Engineer: The target is UPF0102 protein OP10G_1711 from Fimbriimonadaceae: MPNLRSVGRLAEDRAADFLIQEGFTIVTRRYKARHGELDLIALEGDLLVFVEVKERRKAGYVPEESIGDAKRRSLFLAGQQYLADVEEPEREVRFDLITIDADGLRHYRDILSE

The starting minibinder is: MELIELRFRFDRPNGRPLDVYVYAPADNRDAVDDDKLREKARLGQPGADADAFVRRVREELREAR

Backbone model:
């Protein structure tokens, strides 16, 4: 069913709208894996990008400090399950973070590549 | 900017359904790229008929409000 939506309803919707405005195409939302959930799955050109969305009350937060080791592992495993589900286990992917707080929306690219 | 949002559920017999989303500007529905739509079909279900998905998306975009 087609739907019209406005920017700023929910944090995830704001993140999706931002990504679309930046030229991404959203593939799937709220993908549920055995080991966690991926908030948004998008394409930037040919690159598959898994995007975590985090709403915060406090501005100026550093992304690495907001995602602990357990969450990082959960995101990675959920990504691997998605790739298996779509039969592209060797596909290169990127994990991004979008934070939304009182000062607005910030997009942090490649947060699991270390 | 006003966006049309379409949701397509790919039901899999012995797996979890997977939802694929398509977004198009309400005032420029032709901006959606067919090759991206084909890729989305494959990312919804391996072996999906990508051309049929494109046709269905285009039809639904024409009918959306």
């Amino acid at each position: 069913m087609p739907n019209l939506r406005s920017v700023g309803r929910l944090a995830e919707d704001r993140a999706a709208d931002f990504l679309i405005q930046e030229g991404f195409t959203i593939v799937t939302r709220r993908y549920k894996a055995r080991h966690g959930e991926l908030d948004l799955i998008a394409l930037e050109g040919d690159l598959l990008v898994f995007v975590e969305v985090k709403e915060r009350r406090k501005a100026g937060y550093v992304p690495e400090e907001s995602i602990g080791d357990a969450k990082r592992r959960s995101l990675f495993l959920a990504g691997q399950q998605y790739l298996a589900d779509v039969e592209e286990p060797e596909r290169e992917v990127r994990f991004d973070l979008i934070t939304i707080d009182a000062d607005g929306l910030r997009h942090y690219r490649d947060i699991l590549s270390e | 900017m006003e966006l049309i949002e379409l949701r397509f559920r790919f039901d899999r017999p012995n797996g979890r359904p997977l939802d694929v989303y398509v977004y198009a500007p309400a005032d420029n529905r032709d901006a959606v790229d067919d090759d991206k739509l084909r890729e989305k079909a494959r990312l919804g279900q391996p072996g999906a008929d990508a051309d049929a998905f494109v046709r269905r998306v285009r039809e639904e975009l024409r009918e959306a409000r």

Analyst: All structures and binding outcomes here are computed predictions, not measurements.

Engineer: Round one is E39→D with R65→E. Binder E39 touches target L43 and salt-bridges R91 near D46; binder R65 grazes target L4. Is stronger binding predicted?

Analyst: No, it appears far weaker. No reliable bound arrangement emerges. The shorter aspartate may miss target R91, but neither mutation is isolated.

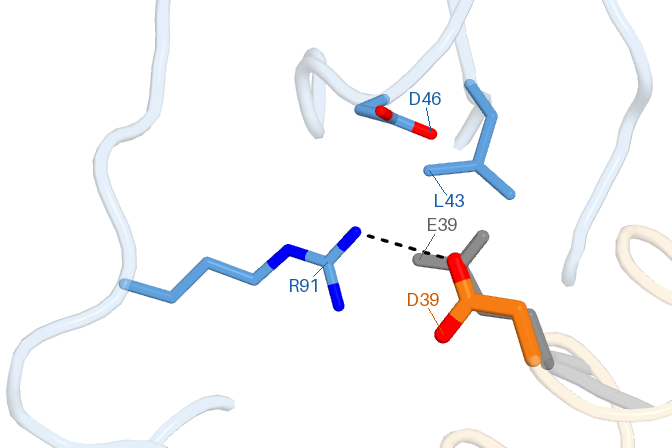
E39→D beside target L43, D46 and R91, with the old side chain gray, the new orange and target residues blue. The close-ups each come from a single predicted structure, whose polar contacts are dashed; the discussion ignores those that don't recur across predictions.

Engineer: Next is Y23→K. The tyrosine lies against target R5, I20 and I26 and hydrogen-bonds to R29. True or false: binding stays about equal?

Analyst: False; predicted binding is far worse, with no dependable pose. Lysine probably covers the isoleucines poorly and brings positive charge toward two arginines.

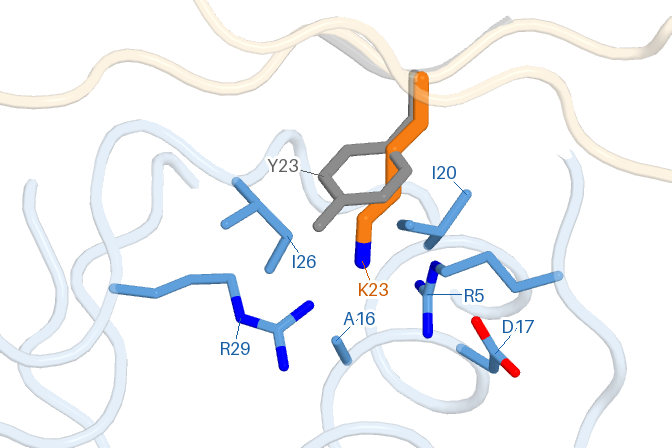
Y23→K overlaid on the earlier pose, near target R5, I20, I26 and R29.

Engineer: Binder E5 salt-bridges target R5 and R29, while binder L43 nestles against target V27, L43 and V86. What is expected of E5→F with L43→F?

Analyst: Probably greatly diminished binding. The binder's placement becomes uncertain. Lost charge pairing, crowding of the hydrophobic patch, or both could be responsible.

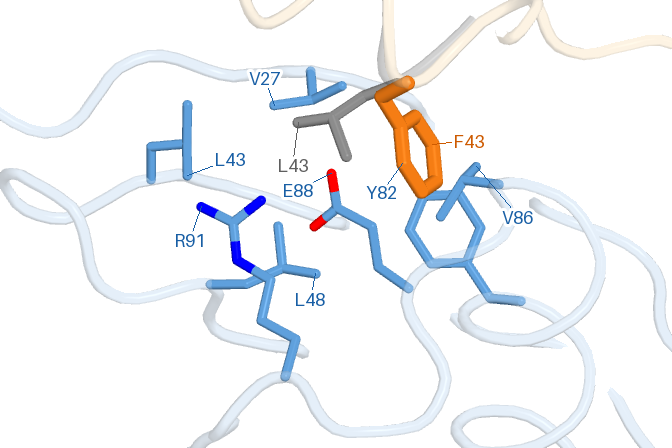
L43→F overlaid on the earlier pose, near target V27, L43, Y82 and V86.

Engineer: Verdict on P13→A with K40→L? The proline has no stable contact; the lysine hydrogen-bonds to target T25 and the I26 backbone.

Analyst: Strongly beneficial in the prediction, so both carry forward. Binder L40 rests on target T25 and V27. A nonpolar side chain plausibly suits that surface, though the alanine may contribute.

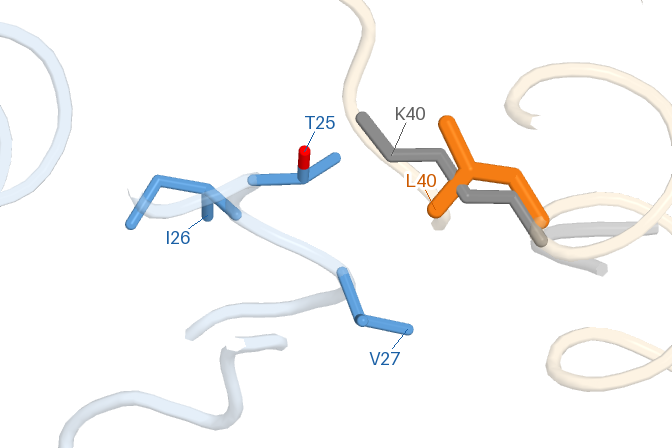
K40→L beside target T25, I26 and V27.

Engineer: Is N14→Y with E39→L worth it? The asparagine brushes target D85; the glutamate still pairs with target R91.

Analyst: Probably not; binding is predicted to fall below the best design so far. The tyrosine finds no steady partner. The leucine touches target L43 but cannot form the salt bridge, a possible cause.

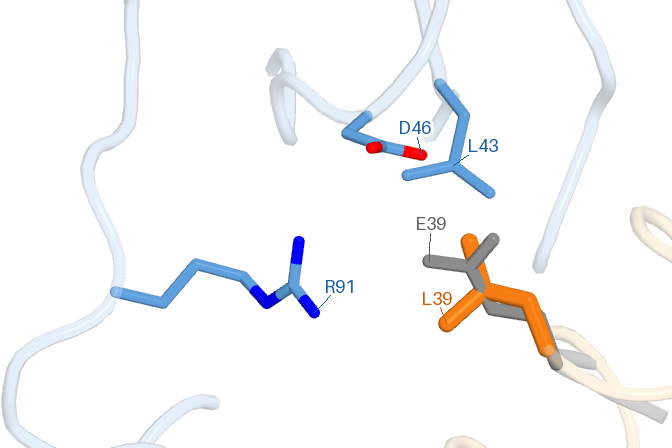
E39→L beside target L43, D46 and R91.

Engineer: Now L18→I with K36→R. The leucine touches target T28 and Y31; the lysine touches target T25 and hydrogen-bonds to the G45 backbone. Is binding predicted to strengthen?

Analyst: Yes, it appears stronger, and both stay. Binder I18 contacts target Y31 and Y82. The arginine keeps lysine's contacts, adding a hydrogen bond to target T25 and packing against target L43. Either improved fit could explain the gain.

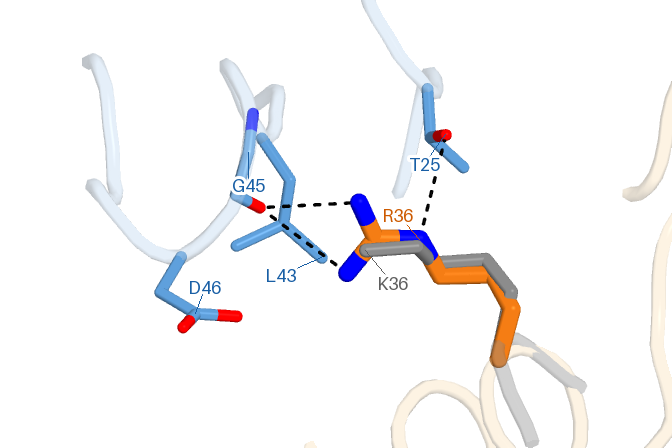
K36→R beside target T25, L43, G45 and D46.

Engineer: Take N14→K with Y23→T. The asparagine now hydrogen-bonds to target D85; the tyrosine covers target I20 and I26 and bonds to R29. Binding is about equal, true or false?

Analyst: False; modelled binding is far worse. The lysine has no lasting contact, and threonine retains only target I20. As in round two, losing the ring probably matters.

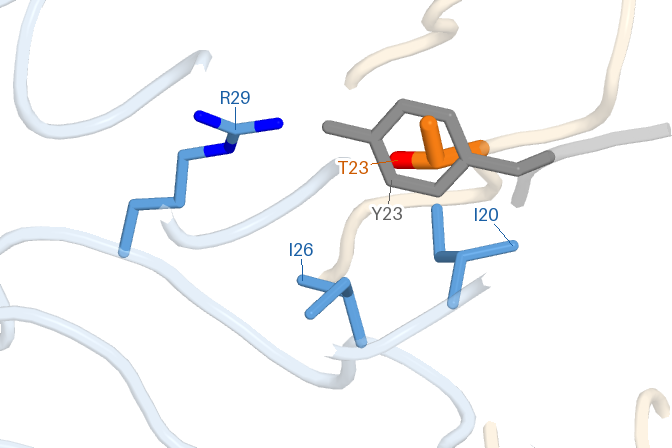
Y23→T beside target I20, I26 and R29.

Engineer: What is the expected outcome of R12→L? The arginine leans on target D85 and hydrogen-bonds to its backbone.

Analyst: Probably unchanged binding, so arginine stays. Leucine still touches target D85. The hydrogen bond may be dispensable, or offset by new bonds along the binder's first strand.

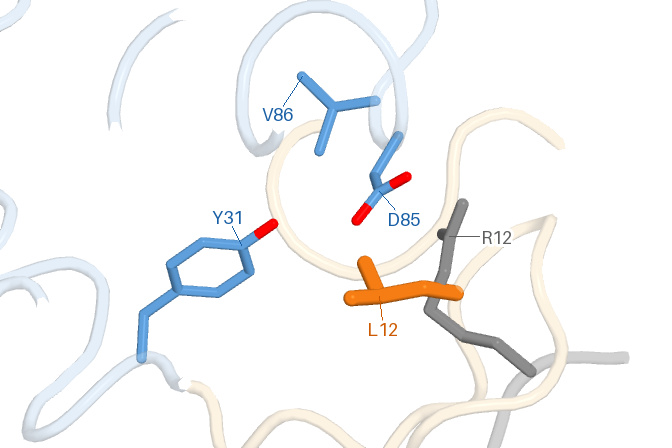
R12→L beside target Y31, D85 and V86.

Engineer: Verdict on R16→Q with E39→K? The arginine pairs with target D85 near R34, and the glutamate with target R91 near D46.

Analyst: Predicted to be highly detrimental. Glutamine only skims target K32, while lysine pairs with target D46. That new salt bridge apparently cannot make up for those lost.

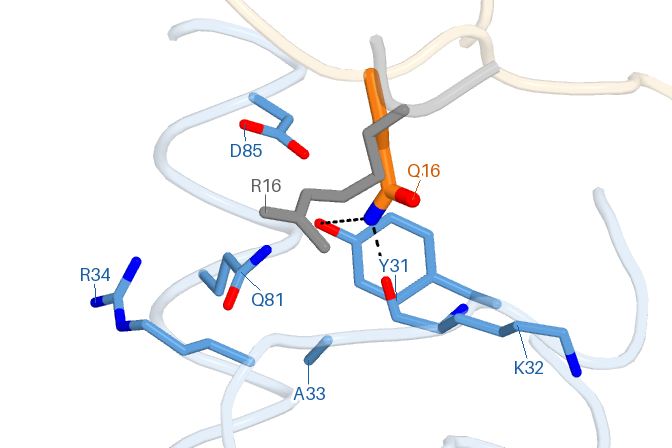
R16→Q beside target K32, R34 and D85.

Engineer: Is L3→K with R12→V worthwhile? The leucine touches target I20, and the arginine target D85.

Analyst: Not for binding; no change is expected, and neither is kept. Lysine still touches target I20 and adds a salt bridge to D17. Valine touches target D85 without the hydrogen bond. Both positions may be tolerant, or the effects cancel.

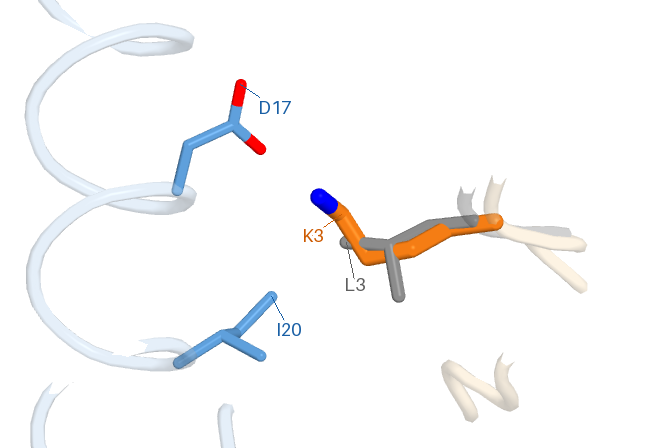
L3→K beside target D17 and I20.

Engineer: G44→A changes a residue in the binder's first helix with no steady target contact. Is it predicted to bind more strongly?

Analyst: No, it appears weaker. Alanine makes no stable contact either, and binder R12 loses hold of target D85. The local contacts don't explain this.

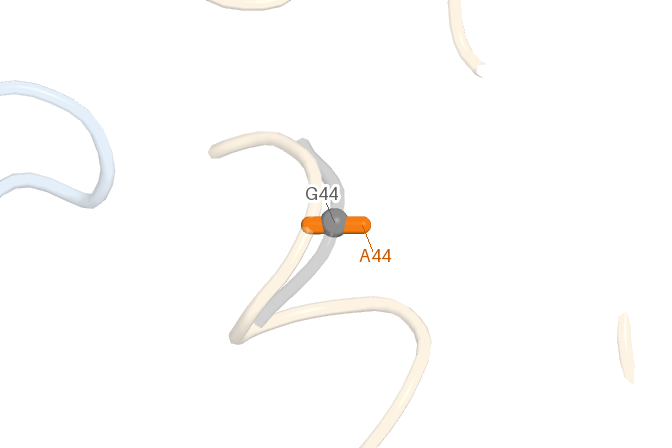
G44→A, with no target residue close enough to draw.

Engineer: Binder R36 hydrogen-bonds to target T25 and the G45 backbone, and touches target L43. R36→I matches the best design so far, true or false?

Analyst: False; computed binding is far worse. Isoleucine only rests against target T25, presumably lacking the reach and hydrogen-bond donors this site favors.

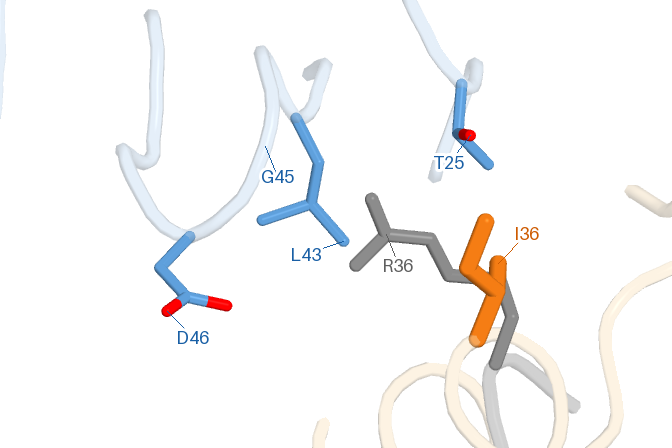
R36→I beside target T25, L43, G45 and D46.

Engineer: What should I expect from R12→E with L40→E? The arginine contacts target D85, and the leucine target T25 and V27.

Analyst: Much weaker predicted binding, with no convincing pose. One carboxylate would face an aspartate and the other a largely nonpolar surface, so either could hurt.

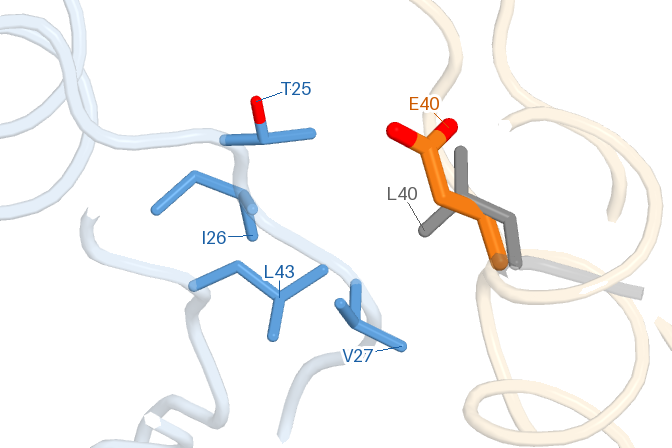
L40→E beside target T25, I26, V27 and L43.

Engineer: Verdict on N14→D? This loop asparagine hydrogen-bonds to target D85.

Analyst: Beneficial, as modelled, and it carries forward. Aspartate salt-bridges target R34, apparently outweighing repulsion from target D85. Its neighbors may help too: binder R12 gains a salt bridge to target D85, and binder R16 a hydrogen bond to target Y31.

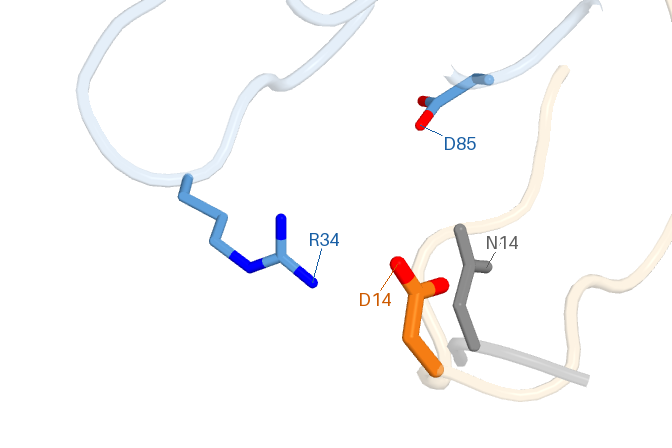
N14→D beside target R34 and D85.

Engineer: Is E5→R with R12→M worth it? The glutamate pairs with target R29, and the arginine with target D85.

Analyst: Probably not; a drop in binding is predicted. Binder R5 reaches target D13 but sits near target R29's positive charge. Methionine touches target Y31 and D85 without a salt bridge. Losing either original pairing might be the cost.

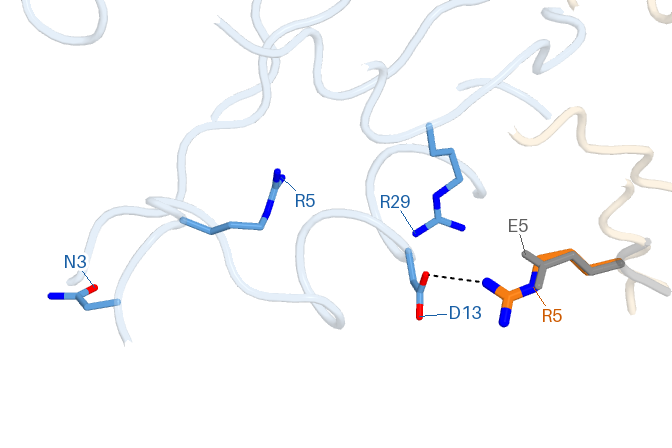
E5→R beside target N3, R5, D13 and R29.

Engineer: Next, R12→K with P46→W. The arginine holds target D85, and the proline lies against target V86 and E87. Is tighter binding predicted?

Analyst: No, it appears far weaker, and no pose is trustworthy. Since binder position 12 tolerates leucine and valine in earlier rounds, tryptophan's bulk or the loss of proline's rigidity is the likelier cause.

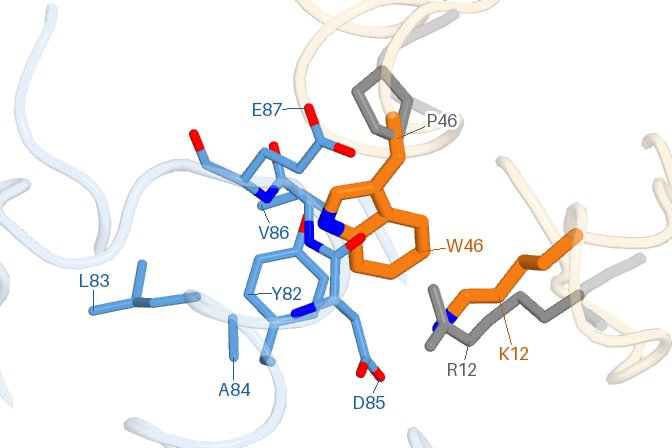
P46→W and R12→K overlaid on the earlier pose, near target D85, V86 and E87.

Engineer: Binder L40 sits on target T25 and V27. True or false: L40→Y binds about equally well?

Analyst: False; it is predicted to bind far worse. Tyrosine keeps those contacts and reaches target L43, but binder R36 and L43 both lose their packing there. The ring probably crowds its neighbors.

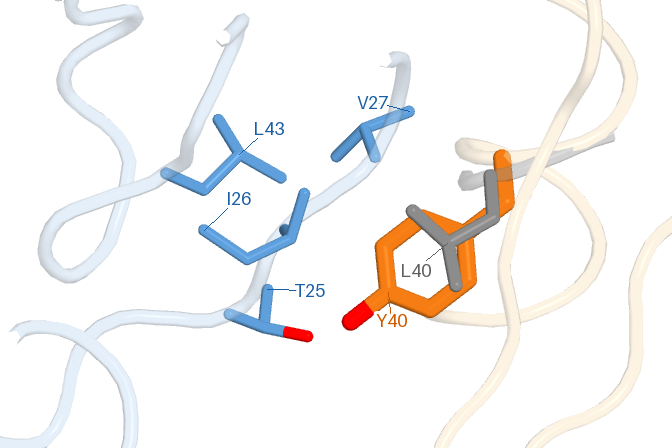
L40→Y beside target T25, I26, V27 and L43.

Engineer: What is expected of L6→E with Y23→W? The leucine now lacks a steady contact; the tyrosine engages target I20, I26 and R29.

Analyst: Probably sharply diminished binding. The pose shifts, glutamate finds no partner, and tryptophan keeps only target I20. The larger ring may fit poorly, though its effect isn't isolated.

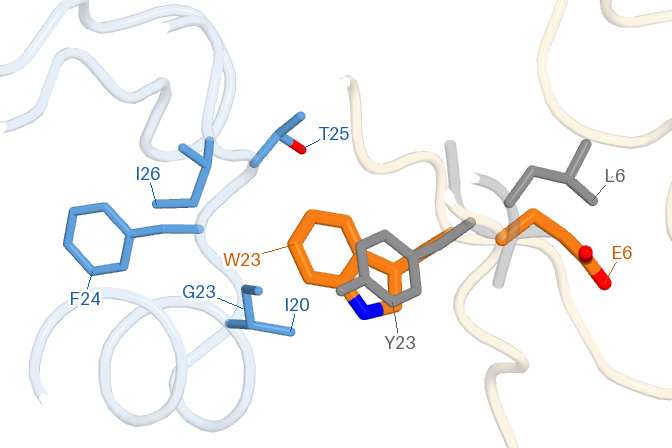
Y23→W and L6→E, with the old binder overlaid on the new pose, near target I20, T25 and I26.

Engineer: Which design comes out best overall?

Analyst: The one carrying P13→A, N14→D, L18→I, K36→R and K40→L, predicted to bind far better than the start, with a confidently modelled interface: MELIELRFRFDRADGRPIDVYVYAPADNRDAVDDDRLRELARLGQPGADADAFVRRVREELREAR

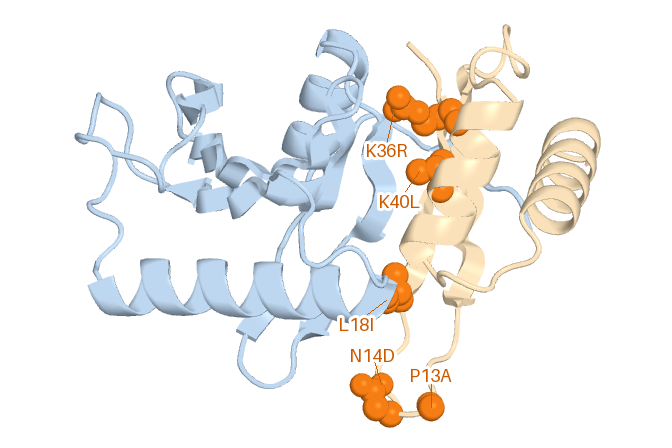
The final complex, with the target pale blue, the binder pale orange and side chains that differ from the start as orange spheres.

Engineer: So what does this target want from a binder?

Analyst: The predictions favor a strand paired through binder Y21's backbone with target V27, flanked by closely fitting side chains. Binder Y23 covers target I20 and I26 while hydrogen-bonding to R29, and binder I18 meets target Y31 and Y82. Leucines at binder 40 and 43 suit the patch around target V27, and compact proline at binder 46 suits target V86 and E87.

Around these, they favor a long hydrogen-bond donor at binder 36, and complementary charges: binder E5, D14 and E39 face target R29, R34 and R91 respectively, while binder R16 pairs with target D85. Binder positions 3 and 12 look more forgiving.

They argue against alanine at binder 44, isoleucine at 36, tyrosine at 40 and replacing Y23. Less certainly, because those mutations come in pairs, they also discourage large rings at binder 43 or 46, charge at 40, and giving up the glutamates at 5 and 39.